Q: The target is a CRISPR-associated Cas6 C-terminal domain-containing protein from Bacillota, possibly just one domain of it: MRLRIALSRHNLDNNQEMTIPLDYRRYFISIIKTITDGSPMFKRFGEEKPGYSPYAFAVHFARIKSIETSNKQMVIRPPVIMTISTGMFEVMTAICNGAIKMMGKETVLGMSINNIRLLPDKRIKSRTVTFKIASHSVLRGREDYLNGNTKSELEESINTHLLTKLGFLNTQYNREILPSEQYPLHLVSASGIKKGVCLHYGGNLTTLRGNITLAGETPALQFLYDYGMGVRTGQGFGLLEVISEA

The starting design is a 68-residue minibinder: MKKDEELRKLLKEMKKDLIKGMKELIKKSKNMTGEMKKTADKIIKLDIKMLKMLIEDEKKLEERRKKK

Here is the predicted structure of the unmutated complex.
């Protein structure tokens, strides 16, 4: 399930330019915390606890006018689009209701929510999927974050994070979301993966960008689509878009 | 035992919060038009589905308590 949120300058024309920090994810994390504040659906979630969350999101800036690296800022023209994805009805209902309640009210960065849309349901039907990483993904290895590692190391990291997130979600809700026998995914191709770096909370975070092709059982592929890939999905990393199914 | 009581309390809180949110959304949707009205209607349908799931979870928890 996916919700699209359009944000614009509070009480101003959408055609006017605005300045956004390059370290922008922290502000959208704050928006999600505000829309879910006091929700009993979220009492059991801790995003900072092992870096897993019951959702993923991405922010899209369709009209970037300039990037000022020295000032760590960019100039954009609204709207700014935030897409939030989850496989849990509890999470989606809380986010939807909170976002509606927040509409028209000033949030962070001088913006407000001016439109929301519940996207059509996407069901993965094939056992091989090529995903686009919507922005950046974060994969932890044994010692460090991965970006130029071997196909085998990337595959191991993807499956480790899948297993850990599944265990976290099942424990928190006392439910089996995905049977354990279905989640070993095979990394078919890493050739579309690019090295990335994000400024995040004042530091540089090693990331992955681009396209990834995975094969396995459809429920496991659906899990990655619904909940995101890797760690820090609740911080705006690892949202996947389906390019093709085979 | 204590985990079941905590879960029962959480389910009750989730249900109460969901019903409050649904009432507020229904009230706000009266002033909505076009695409926003369609979105509000879809969210209400989602909220109804979630409410049914919470009721089913409460029944399963109550059945487990009666068997003990």
């Amino acid at each position: 399930m996916r919700l699209r949120i359009a944000l614009s300058r509070h009480n101003l024309d959408n055609n006017q330019e605005m300045t956004i920090p390059l370290d922008y994810r922290r502000y959208f994390i704050s928006i999600i915390k505000t829309i879910t504040d006091g929700s009993p659906m979220f009492k059991r979630f801790g995003e900072e606890k092992p870096g897993y969350s019951p959702y993923a999101f991405a922010v899209h800036f369709a009209r970037i006018k300039s990037i000022e690296t020295s000032n760590k800022q960019m100039v954009i023209r609204p709207p700014v689009i935030m897409t939030i994805s989850t496989g849990m009805f509890e999470v989606m209902t809380a986010i939807c209701n909170g976002a509606i309640k927040m509409m028209g009210k000033e949030t962070v960065l001088g913006m407000s929510i001016n439109n929301i849309r519940l996207l059509p349901d996407k069901r993965i039907k094939s056992r091989t999927v090529t995903f686009k990483i919507a922005s950046h993904s974060v994969l932890r290895g044994r010692e460090d974050y991965l970006n130029g590692n071997t196909k085998s190391e990337l595959e191991e990291s993807i499956n480790t994070h899948l297993l850990t997130k599944l265990g976290f979600l099942n424990t928190q809700y006392n439910r089996e979301i995905l049977p354990s026998e279905q989640y070993p995914l095979h990394l078919v191709s890493a050739s579309g993966i690019k090295k990335g770096v994000c400024l995040h909370y004042g530091g540089n975070l090693t990331t992955l960008r681009g396209n990834i092709t995975l094969a396995g059982e459809t429920p496991a592929l659906q899990f990655l689509y619904d909940y995101g890939m890797g760690v820090r999905t609740g911080q705006g990393f690892g949202l996947l878009e389906v390019i093709s199914e085979a | 035992m204590k985990k079941d009581e905590e879960l029962r309390k959480l389910l009750k809180e989730m249900k109460k919060d969901l019903i409050k949110g649904m009432k507020e959304l229904i009230k706000k949707s009266k002033n909505m038009t076009g695409e926003m009205k369609k979105t509000a209607d879809k969210i209400i349908k989602l909220d109804i589905k979630m409410l049914k799931m919470l009721i089913e979870d409460e029944k399963k928890l109550e059945e487990r308590r009666k068997k003990k």

Where do they meet?

A: Two binder helices cover the site. Helix 1 reaches target Pro40, Met41, Lys43, Arg44 and Ile100. Helix 2 lies along the target helix bearing Phe89, Met92, Thr93, Cys96, Asn97 and Ile100, and also meets the strand around target Ile116. The structures and binding effects described here may be plausible, but all are computed and none is measured.

Q: Each round compares a binder change with the baseline, the best design so far. What does p.Leu25Tyr do?

A: The variant is less likely to bind, by the model. Binder Leu25, in helix 1, rests against target Ile100. The tyrosine version cannot be placed reliably, so its contacts are unknown. A larger, rigid ring with a polar tip may fit poorly where two aliphatic side chains meet. Leucine stays.

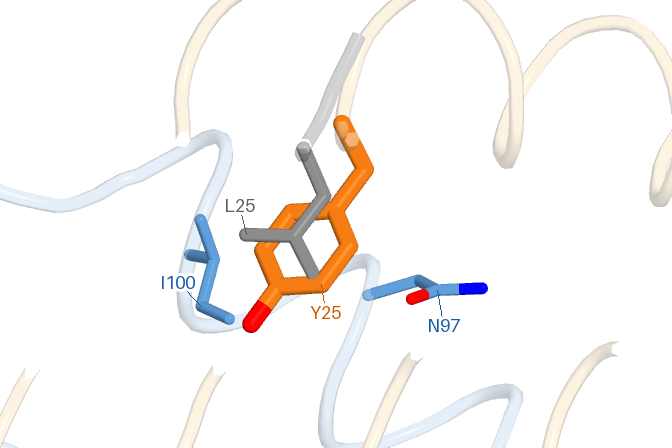
The p.Leu25Tyr change near target Asn97 and Ile100, with the old side chain gray, the new one orange and target residues blue. In every panel, a dashed line is a polar contact in that particular model; the text follows the consensus of the predictions, so the two can differ.

Q: And p.Ile43Trp, in helix 2?

A: Predicted binding is sharply reduced. Binder Ile43 nestles against target Cys96 and Ile100, and with tryptophan no trustworthy arrangement of the complex emerges. The likely inference is that the indole is too bulky for the space between the helices. The starting design remains the baseline.

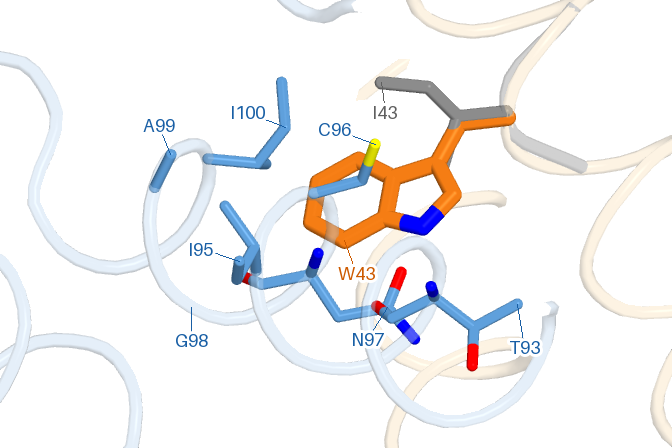
The p.Ile43Trp variant laid onto the earlier pose, beside target Thr93, Cys96, Asn97 and Ile100.

Q: What about reversing a charge with p.Lys42Asp?

A: The predicted effect is strongly positive. Binder Lys42, in helix 2, only grazes target Leu118, whereas aspartate settles against it. That contact alone hardly explains so large a gain. Replacing a positive charge with a negative one may suit a strand that also carries target Arg117, although no salt bridge from Asp42 appears. This change enters the baseline.

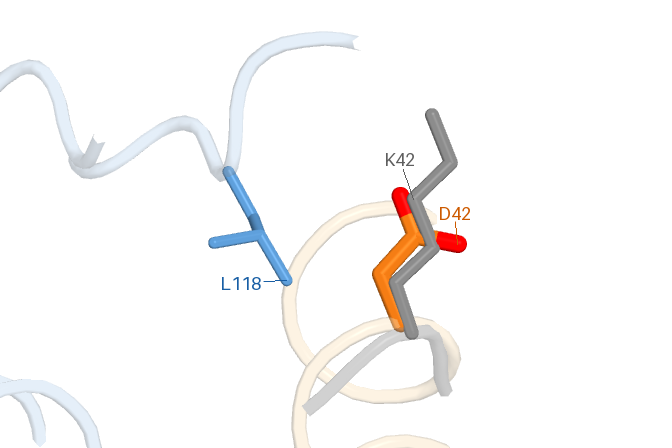
The p.Lys42Asp change beside target Leu118.

Q: How does p.Thr39Ile fare on that background?

A: It is expected to hurt a great deal. Binder Thr39, in helix 2, both touches target Ile116 and hydrogen-bonds to its backbone. Isoleucine keeps the touch but has no hydroxyl for the bond, which probably leaves a backbone group covered without a partner.

Elsewhere, binder Asp42 loses target Leu118, and binder Glu13 loses its salt bridge to target Lys43. New contacts from binder Leu7, Met14 and Leu46 to target Asn174, Glu90 and Cys96, respectively, do not compensate. Threonine is retained.

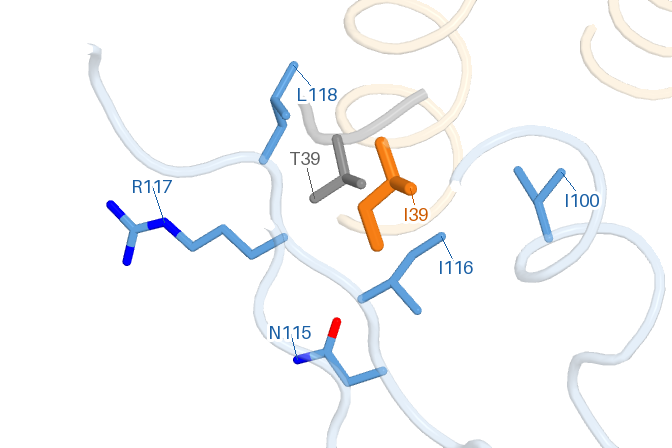
The p.Thr39Ile change with target Ile100 and Asn115 through Leu118.

Q: What happens with p.Asp57Glu?

A: Predicted binding is essentially unchanged. Binder Asp57, in helix 2, forms a salt bridge with target Arg175, and the longer glutamate pairs with target Arg44 instead. Trading one arginine for another seems an even exchange, and aspartate stays.

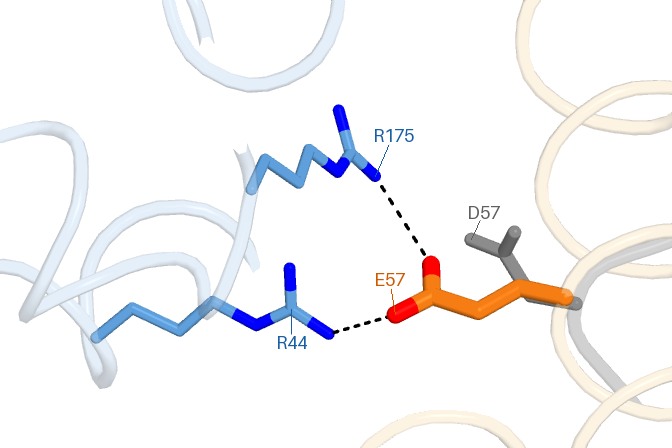
The p.Asp57Glu change with target Arg44 and Arg175.

Q: And the same substitution earlier in that helix, p.Asp47Glu?

A: The predicted effect is neutral. Either acid hydrogen-bonds to target Asn97, which may be what matters, and glutamate also leans on target Thr93. Contacts appear elsewhere with target Met1, Glu90 and Asn174, while binder Glu13 loses its salt bridge. The change is not carried forward.

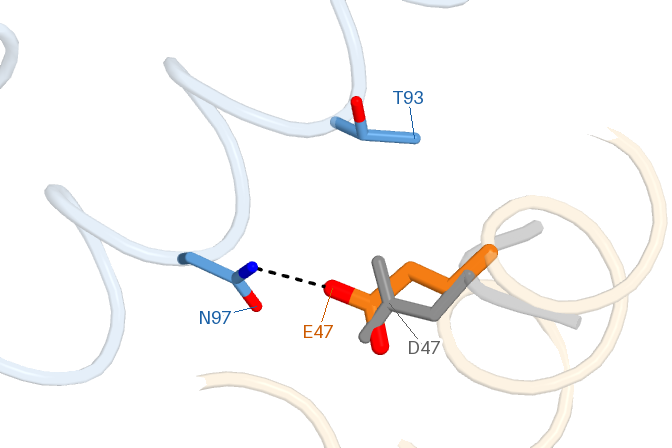
The p.Asp47Glu change beside target Thr93 and Asn97.

Q: What comes of p.Lys49Phe?

A: It is expected neither to help nor to hurt. Binder Lys49, in helix 2, lies against target Phe89, and so does phenylalanine. The hydrocarbon part of lysine may already cover that ring adequately, so the baseline stands.

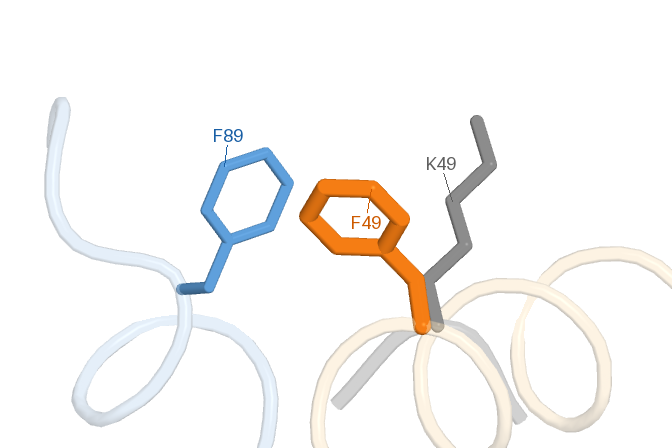
The p.Lys49Phe change beside target Phe89.

Q: One helical turn along, what about p.Met53Ile?

A: By the model, this variant is about as likely to bind. Both the flexible methionine and the branched isoleucine contact target Phe89, suggesting some freedom of shape for a nonpolar side chain here. Methionine stays.

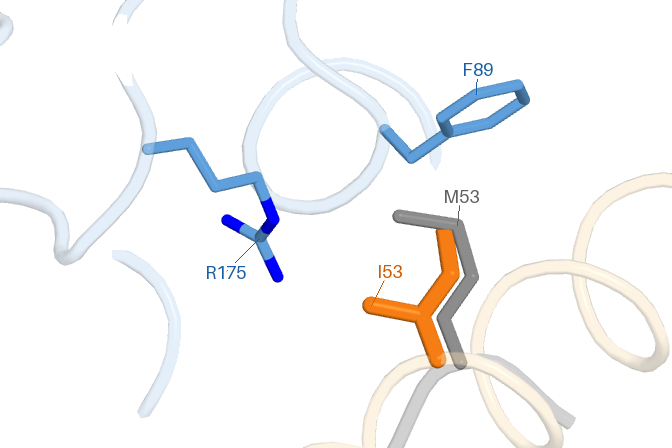
The p.Met53Ile change with target Phe89 and Arg175.

Q: Back in helix 1, what does p.Glu13Ile do?

A: Predicted binding holds steady. Isoleucine preserves the contact that binder Glu13 makes with target Pro40 but gives up the salt bridge to target Lys43, so that bridge looks dispensable. Meanwhile binder Met53 reaches target Arg175, and binder Asp57 comes near the like-charged target Glu90. The baseline keeps glutamate.

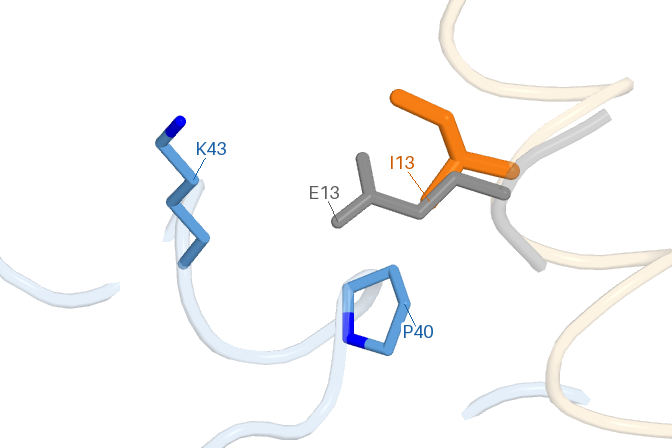
The p.Glu13Ile change beside target Pro40 and Lys43.

Q: And p.Gly21Ala?

A: Predicted binding is improved. Binder Gly21, in helix 1, has no lasting contact with the target, but alanine's methyl group meets target Asn97. It plausibly fills a small gap, and alanine also favors a helix more than glycine does. Ala21 joins Asp42 in the baseline.

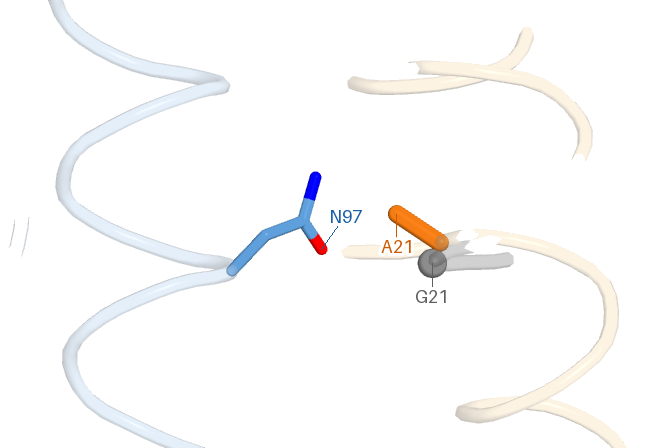
The p.Gly21Ala change beside target Asn97.

Q: How does p.Leu10Phe compare with that design?

A: There is no appreciable predicted effect. In this baseline, binder Leu10 in helix 1 touches target Lys43, while phenylalanine spreads across target Pro40, Met41, Arg44 and Tyr173. Other binder residues gain contacts with target Asn174 and Arg175, but binder Leu18 parts from target Met41 and binder Glu13 loses its salt bridge. Gains and losses may cancel, and leucine stays.

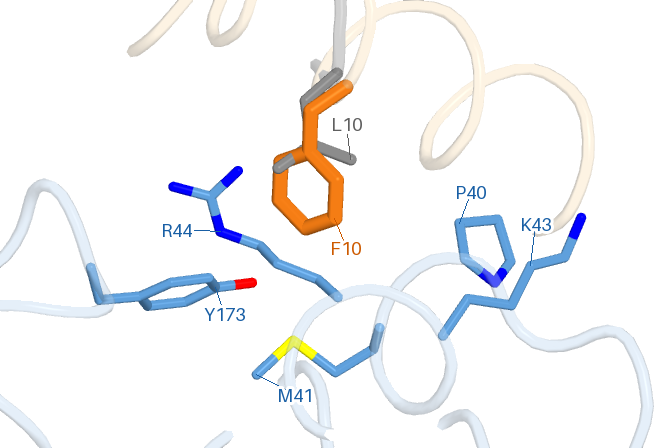
The p.Leu10Phe change among target Pro40, Met41, Lys43, Arg44 and Tyr173.

Q: What about p.Leu7Trp?

A: The modelled likelihood of binding is much the same. Binder Leu7, early in helix 1, just brushes target Asn174, and tryptophan lies against target Arg44 instead. That contact may be too peripheral to matter, and the change is set aside.

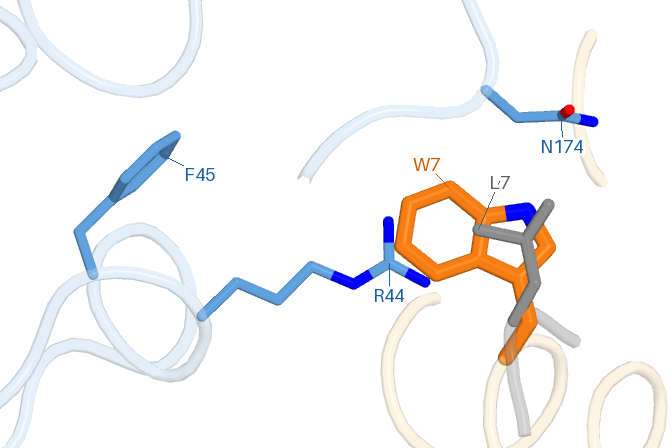
The p.Leu7Trp change with target Arg44, Phe45 and Asn174.

Q: What does p.Ser29Lys do?

A: It leaves predicted binding unchanged. Neither side chain at this helix 1 position engages the target consistently. Elsewhere, binder Met36 gains target Asn115 and binder Leu18 loses target Met41. Serine remains.

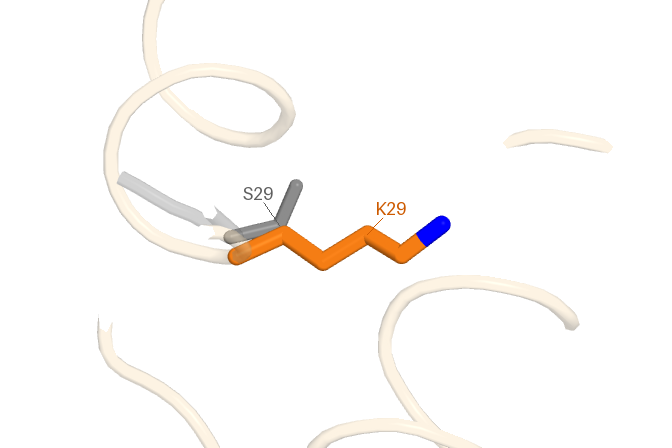
The p.Ser29Lys change, with no target residue close enough to draw.

Q: And the charge reversal p.Glu13Arg?

A: Its predicted effect is neutral. Like isoleucine, arginine keeps the contact with target Pro40 without bridging to target Lys43, suggesting that charge matters little here. Binder Leu10 and Met36 pick up target Phe45 and Asn115, respectively, but the baseline stands.

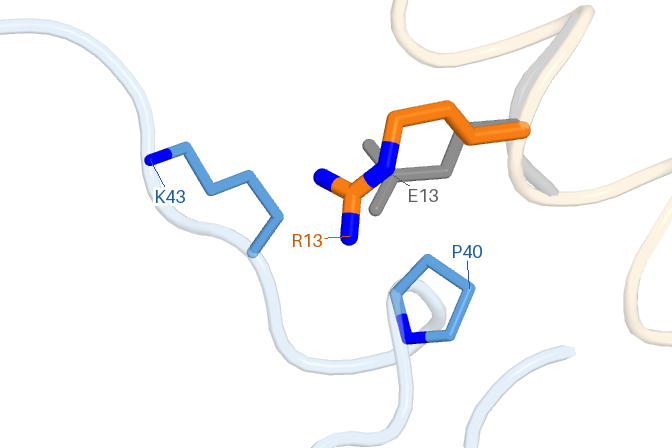
The p.Glu13Arg change beside target Pro40 and Lys43.

Q: How does p.Glu6Met turn out?

A: No real difference in binding is expected. Binder position 6, near the start of helix 1, has no stable target contact as glutamate or methionine, so the added nonpolar surface seems to go unused. Glutamate stays.

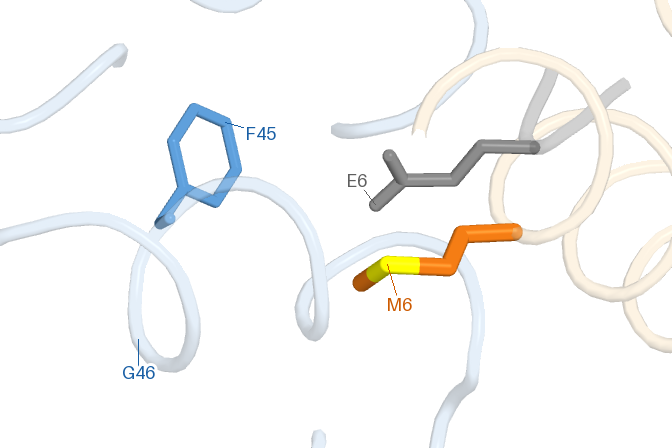
The p.Glu6Met change with target Phe45 and Gly46.

Q: And p.Lys3Tyr?

A: The model finds binding about equally likely. Neither lysine nor tyrosine holds on to the target from this tip of helix 1. Binder Met36 gains target Asn115, without evident benefit, and lysine is kept.

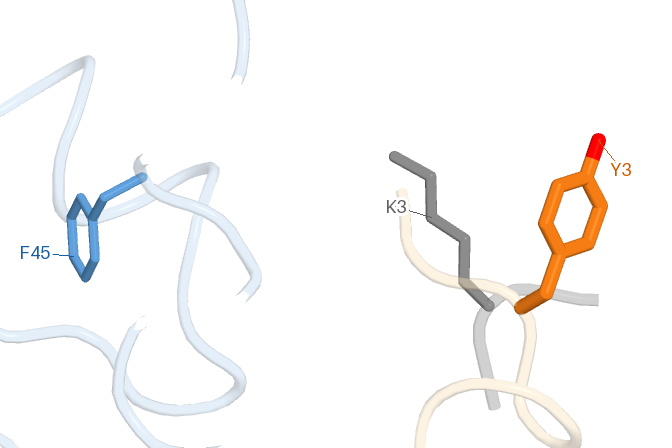
The p.Lys3Tyr change with target Phe45.

Q: What about p.Leu7Ile?

A: Predicted binding stays level. Isoleucine, like leucine, only skims target Asn174. Together with the tryptophan result, this suggests that binder position 7 contributes little. Leucine stays.

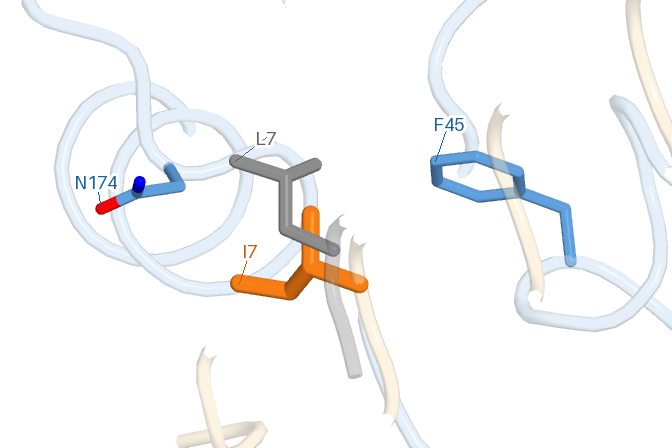
The p.Leu7Ile change with target Phe45 and Asn174.

Q: What does p.Glu6Gly do?

A: It is expected to make little difference. Glycine, like the glutamate it replaces, makes no persistent target contact, while binder Met36 again meets target Asn115. Glycine can loosen a helix, but that may cost little so near the end of the chain. The change is not adopted.

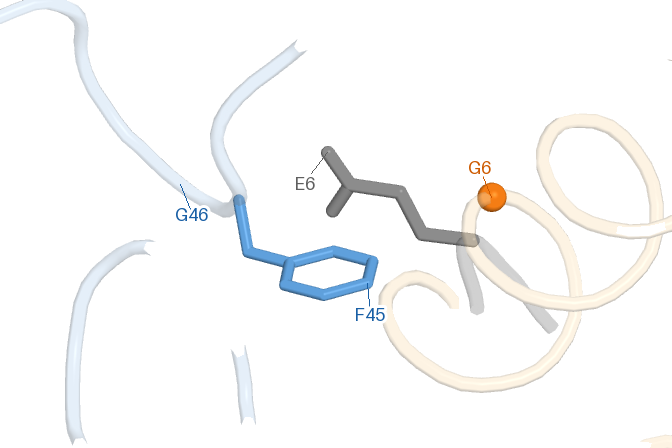
The p.Glu6Gly change with target Phe45 and Gly46.

Q: Which design comes out best overall?

A: The one carrying p.Gly21Ala + p.Lys42Asp, which by the model is far more likely to bind than the start: MKKDEELRKLLKEMKKDLIKAMKELIKKSKNMTGEMKKTADDIIKLDIKMLKMLIEDEKKLEERRKKK

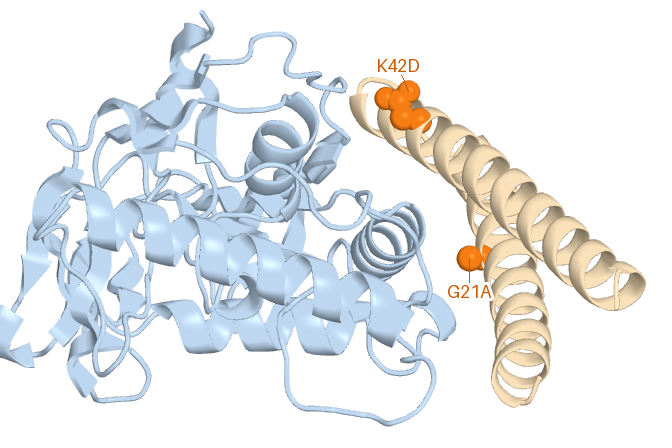
The whole final complex, target pale blue and binder pale orange, with the side chains of binder Ala21 and Asp42 as orange spheres.

Q: So what does this target want from a binder?

A: The predictions favor medium-sized aliphatic side chains at binder positions 25 and 43, against target Ile100. Along the target strand, they favor binder Thr39, with its hydroxyl bonded to the backbone of target Ile116, and aspartate over lysine at binder position 42. Target Asn97 is best served by alanine rather than glycine at binder position 21, alongside a hydrogen-bonding acid of either length at 47.

Binder Leu46, Lys49, Met50 and Met53 supply hydrocarbon surface around target Phe89, and binder Met14 and Leu18 cover target Met41. Of these, only 49 and 53 are varied, and each tolerates its substitute. Binder position 57 accepts either acid, and the changes tried at 3, 6, 7, 10, 13 and 29 offer no predicted gain, even when they add contacts. What the predictions disfavor is a bulky aromatic ring at binder position 25 or 43, or a nonpolar replacement for the hydroxyl at 39.